# Designing a minibinder against a bacterial DinB family protein

The target is a DinB family protein from bacteria, and the binder is an 85-residue minibinder.

Target sequence: MIDKQMVLDSMLKEIHAIRHLASKVPAGFESYRPGEKQRSMIELLRYLTYCGISGLKAGLSGNWDIGKSLAEGAAKLSLAEIPAALDRQASELKGLFAAIAPDDLSKKMIQRPGQEALPLGRFILDSGFKYLPSYKMQLFLYLKQSGQQSLNSSNLWRGEDPKPN
Starting binder sequence: GSDSELKELISALFASSGDKDKVEERIKKLLEFYKENILVDPFDEIFAYAALIYRVEESGKALGYSDKTIEEIVKFLEDIISSDQ

Folding the sequences together gives this model.
């Protein structure tokens, strides 16, 4: 049985690393995209501000159109506003997890339209947590392709600049 | 724009209820439109189809269709989505 605090702590660590990576966006590279069908740098950053919480809000409320509202709100964010928006997602995740009873992780079922219902604990992993590391990796690669070639595992995993030695 | 055209396609889908071949045609047109104009990021697919099914359910209610008709249309939509993946 997974512990809700362990999952929350993992999501918050991902958001911390994402926040650090967001600080590495080169000036003038907001519109950078590696390909036509890919999000731009700023579009990816905007998505990162809500991708971890969007599915959880939808599943817990039963309103599966919430993602559209979150995307519309994020579409207005400038690069300078991204760090505060990441902090807001982290804060909202803490509140959302505080309201989940521990027994709910195995007992409460989340019915996603078009799919079989899942226990809440499984749903949190599949439809909340996994987006943070996945899109963090995309951001990391965007940064390296935009000229930040010295970024390495310290930036990606720990959200820290590499040590000099 | 894209939201109003999506609403029109959903309305046309419900208007074809009772004609299985027409319903299937309208579902495929709806899915093609949705993929081309609304679902542009493959990593959003998990929520995109859930959101579409939700929108179809809510539109059927707003248009005044019976629960039975809505359930039948949604089931057919879900079946086609499943076979398309």
């Amino acid at each position: 049985m997974i512990d809700k605090q362990m999952v929350l702590d993992s999501m918050l660590k991902e958001i911390h690393a994402i926040r650090h990576l967001a600080s590495k966006v080169p000036a003038g590279f907001e519109s950078y995209r590696p390909g036509e069908k890919q999000r731009s740098m700023i579009e990816l950053l905007r998505y990162l501000t809500y991708c971890g919480i969007s599915g959880l809000k939808a599943g817990l409320s039963g309103n599966w159109d919430i993602g559209k509202s979150l995307a519309e709100g994020a579409a207005k964010l400038s690069l300078a506003e991204i760090p505060a928006a990441l902090d807001r997602q982290a804060s909202e995740l803490k509140g959302l997890f505080a309201a989940i009873a521990p027994d709910d992780l195995s007992k409460k079922m989340i019915q996603r339209p078009g799919q079989e219902a899942l226990p809440l604990g499984r749903f949190i992993l599949d439809s909340g947590f996994k987006y943070l590391p996945s899109y963090k990796m995309q951001l990391f690669l965007y940064l390296k392709q935009s000229g930040q070639q010295s970024l390495n595992s310290s930036n990606l995993w720990r959200g820290e600049d590499p040590k000099p030695n | 724009g894209s939201d109003s055209e999506l609403k029109e396609l959903i309305s046309a889908l419900f208007a074809s209820s009772g004609d299985k071949d027409k319903v299937e045609e309208r579902i495929k047109k709806l899915l093609e439109f949705y993929k081309e104009n609304i679902l542009v990021d493959p990593f959003d697919e998990i929520f995109a189809y859930a959101a579409l099914i939700y929108r179809v359910e809510e539109s059927g209610k707003a248009l005044g269709y019976s629960d039975k008709t809505i359930e039948e249309i949604v089931k057919f939509l879900e079946d086609i989505i499943s076979s398309d993946q």

Structures and binding outcomes alike were computed from modelled interfaces; none has been measured.

## Step 1: p.Glu45Ala

The first mutation, p.Glu45Ala, lay at the start of the binder's third helix and replaced an acidic side chain with a small neutral one. It was predicted to weaken binding, so the starting sequence remained the working design. Neither version had a pose reliable enough to assign contacts, so the contacts cannot explain the result. Loss of a negative charge is one possible reason.

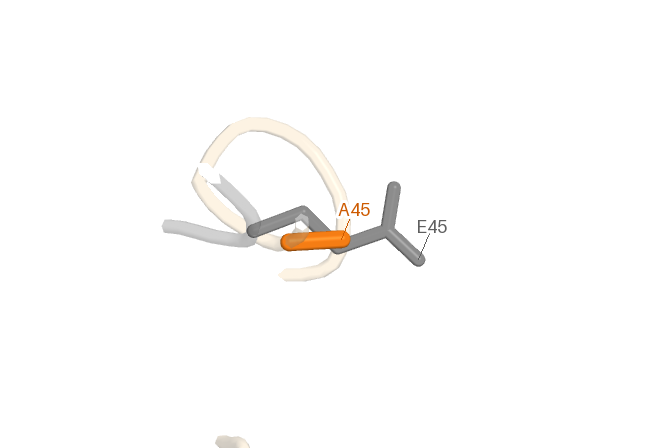
Close-up of p.Glu45Ala, with the old side chain in gray, the new one in orange and the old binder laid onto the new pose; no target residue (blue where shown) is close enough to be drawn. In every panel, a dashed line is a polar contact in that particular model; some don't hold up in repeat predictions, and the text doesn't count them.

## Step 2: p.Phe47Val/p.Ile53Leu/p.Arg55Leu

Three mutations in the third helix were tested together: p.Phe47Val trimmed an aromatic side chain, p.Ile53Leu exchanged similar nonpolar ones, and p.Arg55Leu removed a positive charge. The trio underperformed the working design in silico and was not kept. The interface was again too uncertain to read, and the shared result does not show which mutation did the harm.

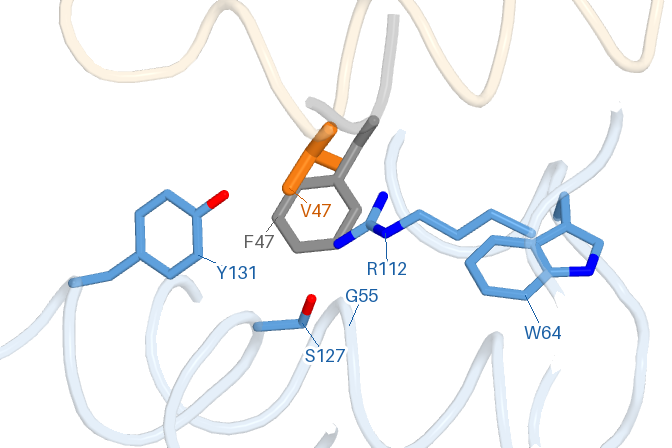
Close-up of p.Phe47Val, with target residues Gly55, Trp64, Arg112, Ser127 and Tyr131.

## Step 3: p.Lys29Glu

In the second helix, p.Lys29Glu reversed a side chain's charge. It was predicted to be harmless, ranking about level with the working design, which stayed as it was. The new Glu29 had no lasting contact with the target, which fits a position where charge matters little to binding.

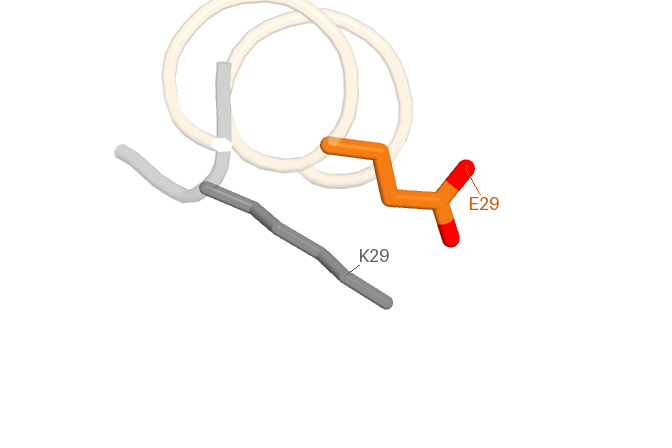
Close-up of p.Lys29Glu, with no target residue close enough to be drawn.

## Step 4: p.Ile53Ser

Back in the third helix, p.Ile53Ser put a small polar side chain where a larger nonpolar one had been. The change was predicted to be harmful, and Ile53 was retained. No dependable contacts were available before or after; the loss of nonpolar surface may have contributed.

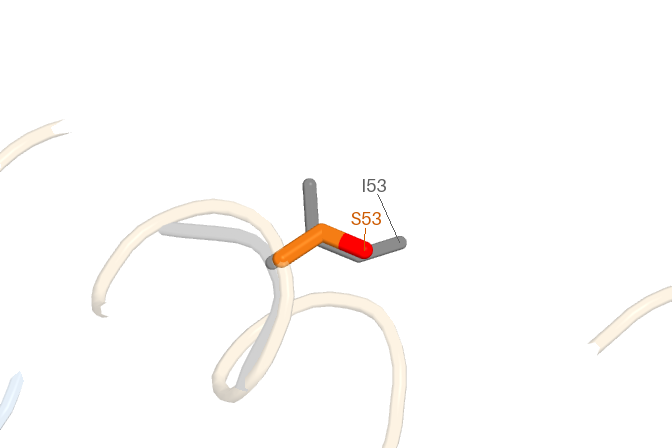
Close-up of p.Ile53Ser, with the old binder laid onto the new pose and no target residue close enough to be drawn.

## Step 5: p.Asp44Tyr/p.Ile46Val/p.Tyr54Lys

This set joined p.Asp44Tyr, in the loop before the third helix, to p.Ile46Val and p.Tyr54Lys within that helix. Together they exchanged an acid for an aromatic, shortened a nonpolar side chain, and replaced an aromatic with a base. Binding was predicted to weaken, and all three were dropped. With no trustworthy pose on either side, the contacts leave the cause open, and no single mutation can be blamed.

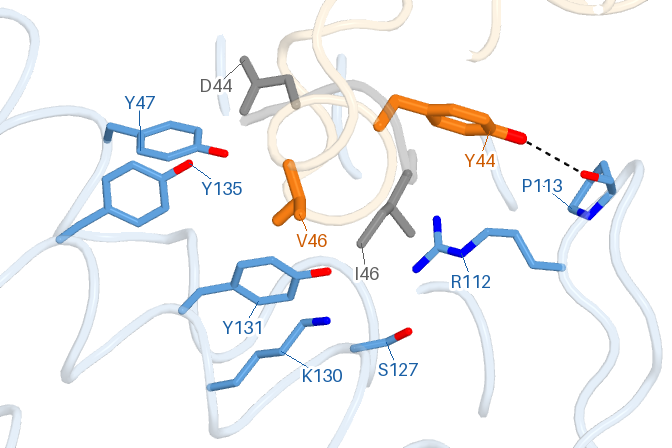
Close-up of p.Asp44Tyr and p.Ile46Val, with target residues Tyr47, Arg112, Pro113, Ser127, Lys130, Tyr131 and Tyr135.

## Step 6: p.Ile46Glu/p.Phe47Met/p.Ala50Tyr

Three third-helix mutations came next: p.Ile46Glu introduced an acid, p.Phe47Met a flexible nonpolar side chain, and p.Ala50Tyr a large aromatic. The combination was predicted to strengthen binding and became the working design. Contacts could now be read. Glu46 formed a salt bridge with the target's Lys130 and a hydrogen bond to its Tyr131; Met47 lay against Gly55 and Tyr131; Tyr50 covered Trp64, Arg112, Pro113 and Gln115. These charge and packing matches plausibly helped, though their separate shares are unknown.

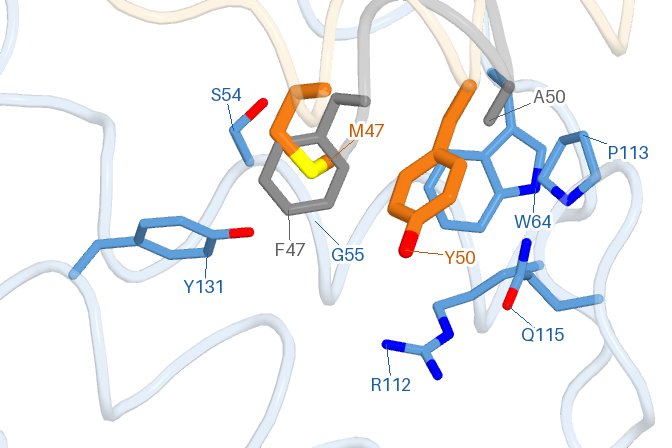
Close-up of p.Phe47Met and p.Ala50Tyr, with target residues Ser54, Gly55, Trp64, Arg112, Pro113, Gln115 and Tyr131.

## Step 7: p.Phe43Glu

The mutation p.Phe43Glu placed an acid in the loop leading into the third helix. It was predicted to weaken binding by a large margin, so Phe43 stayed. In the working design, Phe43 had rested against the target's Lys37 and Gln38; with Glu43, the model no longer gave a dependable pose. Losing the aromatic ring may have cost more than any attraction between Glu43 and Lys37 could return.

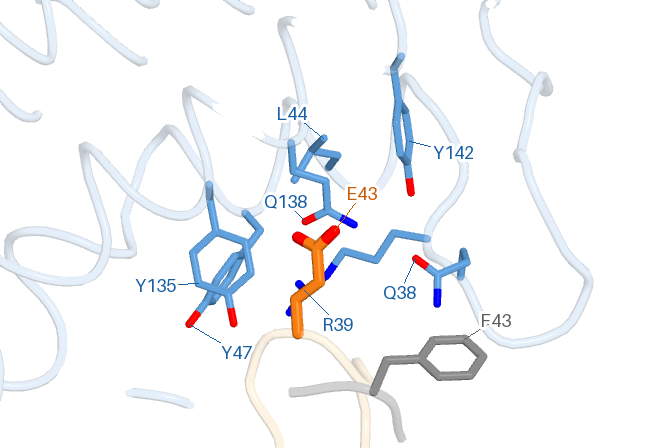
Close-up of p.Phe43Glu laid onto the earlier design's pose, with target residues Gln38, Arg39, Leu44, Tyr47, Tyr135, Gln138 and Tyr142.

## Step 8: p.Glu58Lys

Further along the third helix, p.Glu58Lys turned a negative charge positive. It outperformed the working design in silico and was carried forward. Glu58 had made no stable contact, whereas Lys58 formed a salt bridge with the target's Asp65. Opposite charges in place of like ones probably account for the gain.

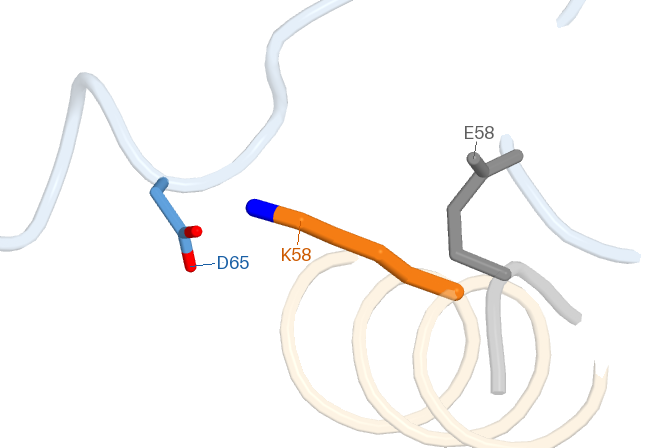
Close-up of p.Glu58Lys, with target residue Asp65.

## Step 9: p.Phe43Asn

Position 43 was tested again with p.Phe43Asn, a smaller, polar replacement. This too was predicted to be harmful, by a large margin, and Phe43 was kept. In the current pose, Phe43 packed against the target's Tyr135 and Gln138, while its backbone formed a hydrogen bond to Tyr135. The variant had no reliable pose. As with Glu43, the missing aromatic ring is a likely reason.

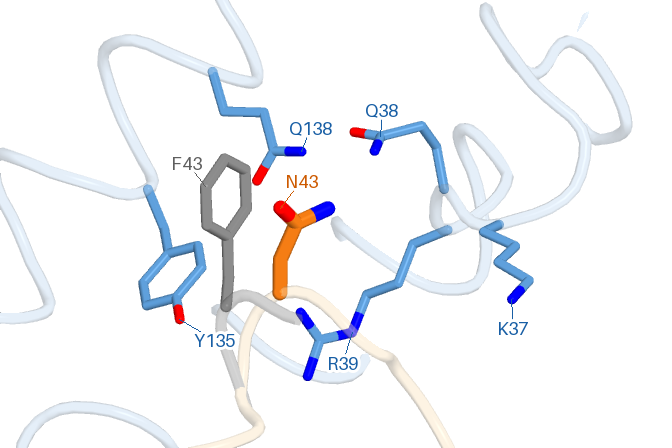
Close-up of p.Phe43Asn laid onto the earlier design's pose, with target residues Lys37, Gln38, Arg39, Tyr135 and Gln138.

## Step 10: p.Met47Glu

In the third helix, p.Met47Glu exchanged a nonpolar side chain for an acidic one. The variant underperformed in silico, leaving Met47 in the working design. Met47 had packed against the target's Gly55, Ser127 and Tyr131; Glu47 instead touched Ser54 and formed a hydrogen bond to it. That bond apparently did not repay the cost of putting a charge in a packed spot.

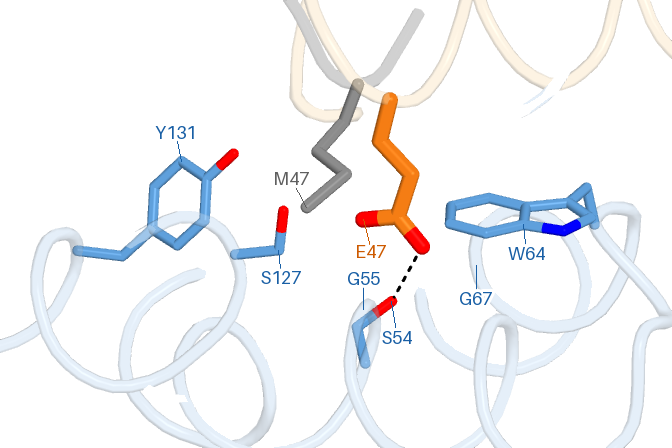
Close-up of p.Met47Glu, with target residues Ser54, Gly55, Trp64, Gly67, Ser127 and Tyr131.

## Step 11: p.Tyr50Arg

The mutation p.Tyr50Arg swapped an aromatic side chain for a long, positively charged one. Predicted binding was much weaker, and Tyr50 was retained. Tyr50 had packed against the target's Trp64, Arg112, Pro113 and Gln115, but the variant lost its confident pose. Loss of aromatic packing, with a second positive charge near Arg112, offers a plausible reason.

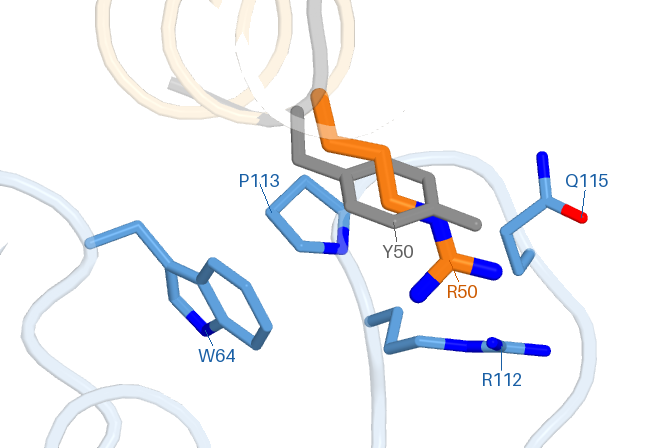
Close-up of p.Tyr50Arg laid onto the earlier design's pose, with target residues Trp64, Arg112, Pro113 and Gln115.

## Step 12: p.Phe43His

A third replacement in the loop, p.Phe43His, exchanged one aromatic ring for a more polar one. It was predicted to be helpful and entered the working design. His43 itself held no steady contact, and Phe43's contacts with the target's Tyr135 and Gln138 were lost. Nearby, Asp44 now packed against Tyr135, and Glu45 replaced Asp41 as the salt-bridge partner of Arg39. The benefit may therefore have come through neighboring residues, but the contacts do not settle it.

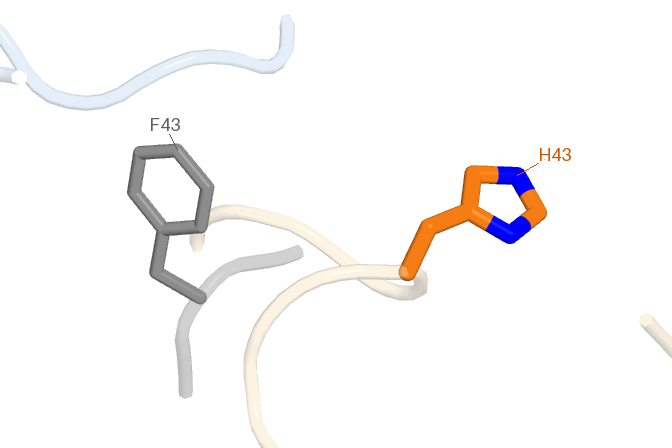
Close-up of p.Phe43His, with the old binder laid onto the new pose and no target residue close enough to be drawn.

## Step 13: p.Ala51Ile

On the third helix, p.Ala51Ile enlarged a small nonpolar side chain. Alone, it was predicted to weaken binding, and Ala51 remained. Ala51 had only grazed the target's Trp64, while Ile51 packed against Gly67 and Lys68. However, the hydrogen bond from Asp44's backbone to Tyr135 disappeared. That loss may have outweighed the added packing.

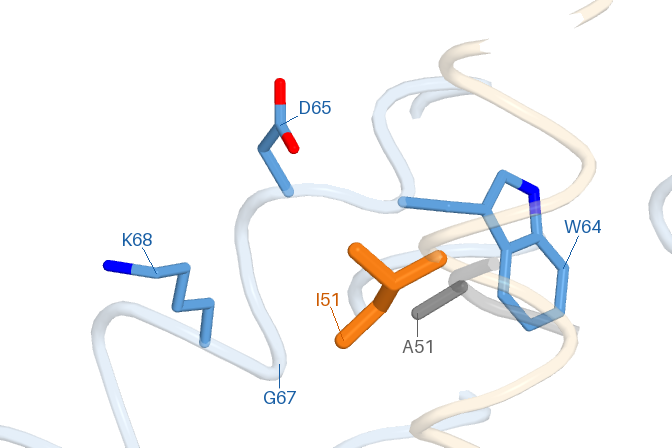
Close-up of p.Ala51Ile, with target residues Trp64, Asp65, Gly67 and Lys68.

## Step 14: p.Val40Leu

In the loop after the second helix, p.Val40Leu lengthened a nonpolar side chain. It was predicted to be harmful, so Val40 stayed. The contact moved from the target's Arg39 to Ala71. Asp41 regained a salt bridge with Arg39, but Asp44 lost its packing against Tyr135. The larger side chain may have disturbed the loop's fit.

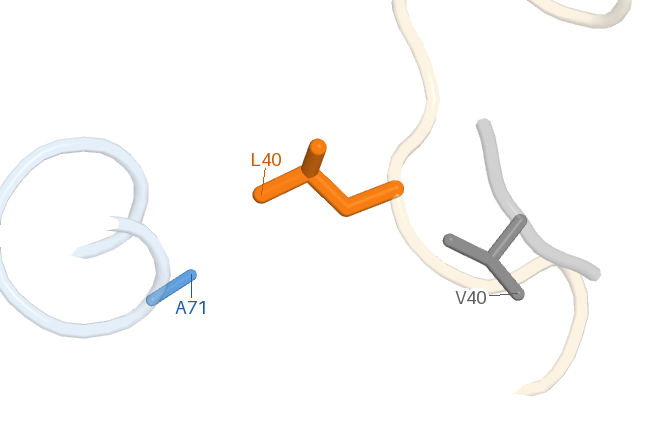
Close-up of p.Val40Leu, with the old binder laid onto the new pose and target residue Ala71.

## Step 15: p.Ala51Ile/p.Glu71Asp/p.Glu78Val

Here p.Ala51Ile was joined by two fourth-helix mutations: p.Glu71Asp shortened an acid, and p.Glu78Val replaced an acid with a nonpolar side chain. The trio was predicted to strengthen binding and was carried forward. Ile51 again packed against the target's Gly67 and Lys68. Residue 71 made no steady contact before or after, while Val78 gave up Glu78's hydrogen bond to Gln115 and most of its contact with Gly114.

The pose also shifted: Ile38 and Val40 gained packing against Lys68, and Val40 against Ala71, while Asp44 lost its contacts with Arg39 and Tyr135. Added nonpolar packing may explain the gain, but p.Ala51Ile had failed alone, so the credit belongs to the combination.

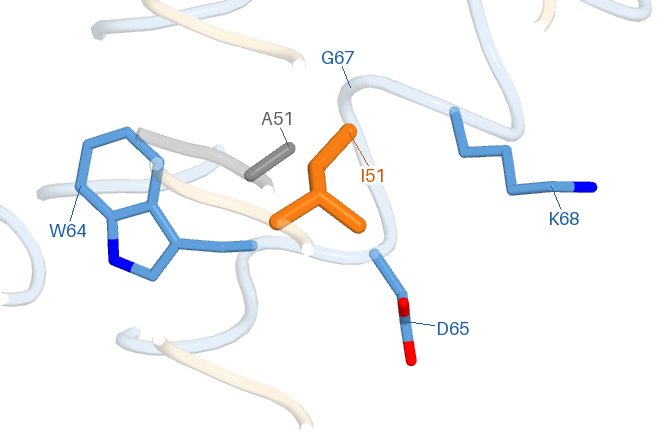
Close-up of p.Ala51Ile, with target residues Trp64, Asp65, Gly67 and Lys68.

## The final design

The last working design was the best overall, with predicted binding far stronger than the start and a confident modelled interface.

Final binder sequence: GSDSELKELISALFASSGDKDKVEERIKKLLEFYKENILVDPHDEEMAYYILIYRVEKSGKALGYSDKTIDEIVKFLVDIISSDQ

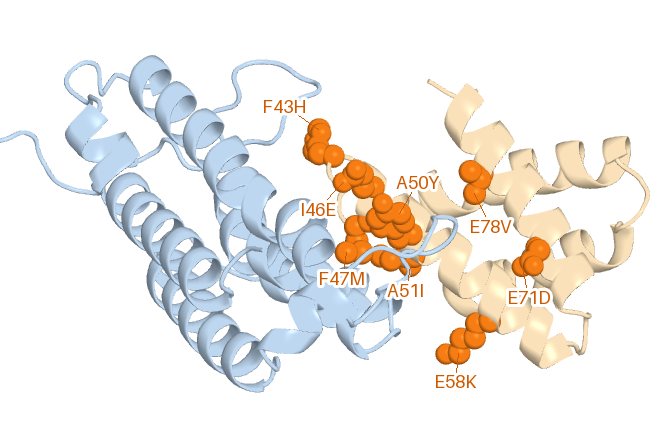
The whole final complex, with the target in pale blue, the binder in pale orange and the side chains that differ from the start as orange spheres.

## What this target wants from a binder

The predictions favor a third helix that presents nonpolar and aromatic side chains, with charges placed at matching sites. Position 50 calls for a large aromatic: Tyr50 packs against the target's Trp64, Arg112, Pro113 and Gln115, and Arg there was strongly disfavored. Position 47 suits Met, which sits against Ser54, Trp64 and Gly67; Glu was disfavored, while Val failed only within a group. Nearby, Ile53 meets Pro113, and Ser is best avoided there.

Around the target's Asp65, positive charge is favored. Lys58 helped when introduced, although in the final model Arg55 holds the salt bridge. Glu46 bonds to Tyr131, but its own contribution was never isolated. Tyr54, which contacts Asn63, Trp64, Asp65 and Pro113, also merits keeping, with similar doubt.

In the loop, position 43 favors His over Phe, and both over Glu or Asn. Val40 is preferred to Leu and, with Ile38, packs against Lys68. Ile51 adds to that patch, but was favorable only alongside the fourth-helix mutations, so it should be tested in combination.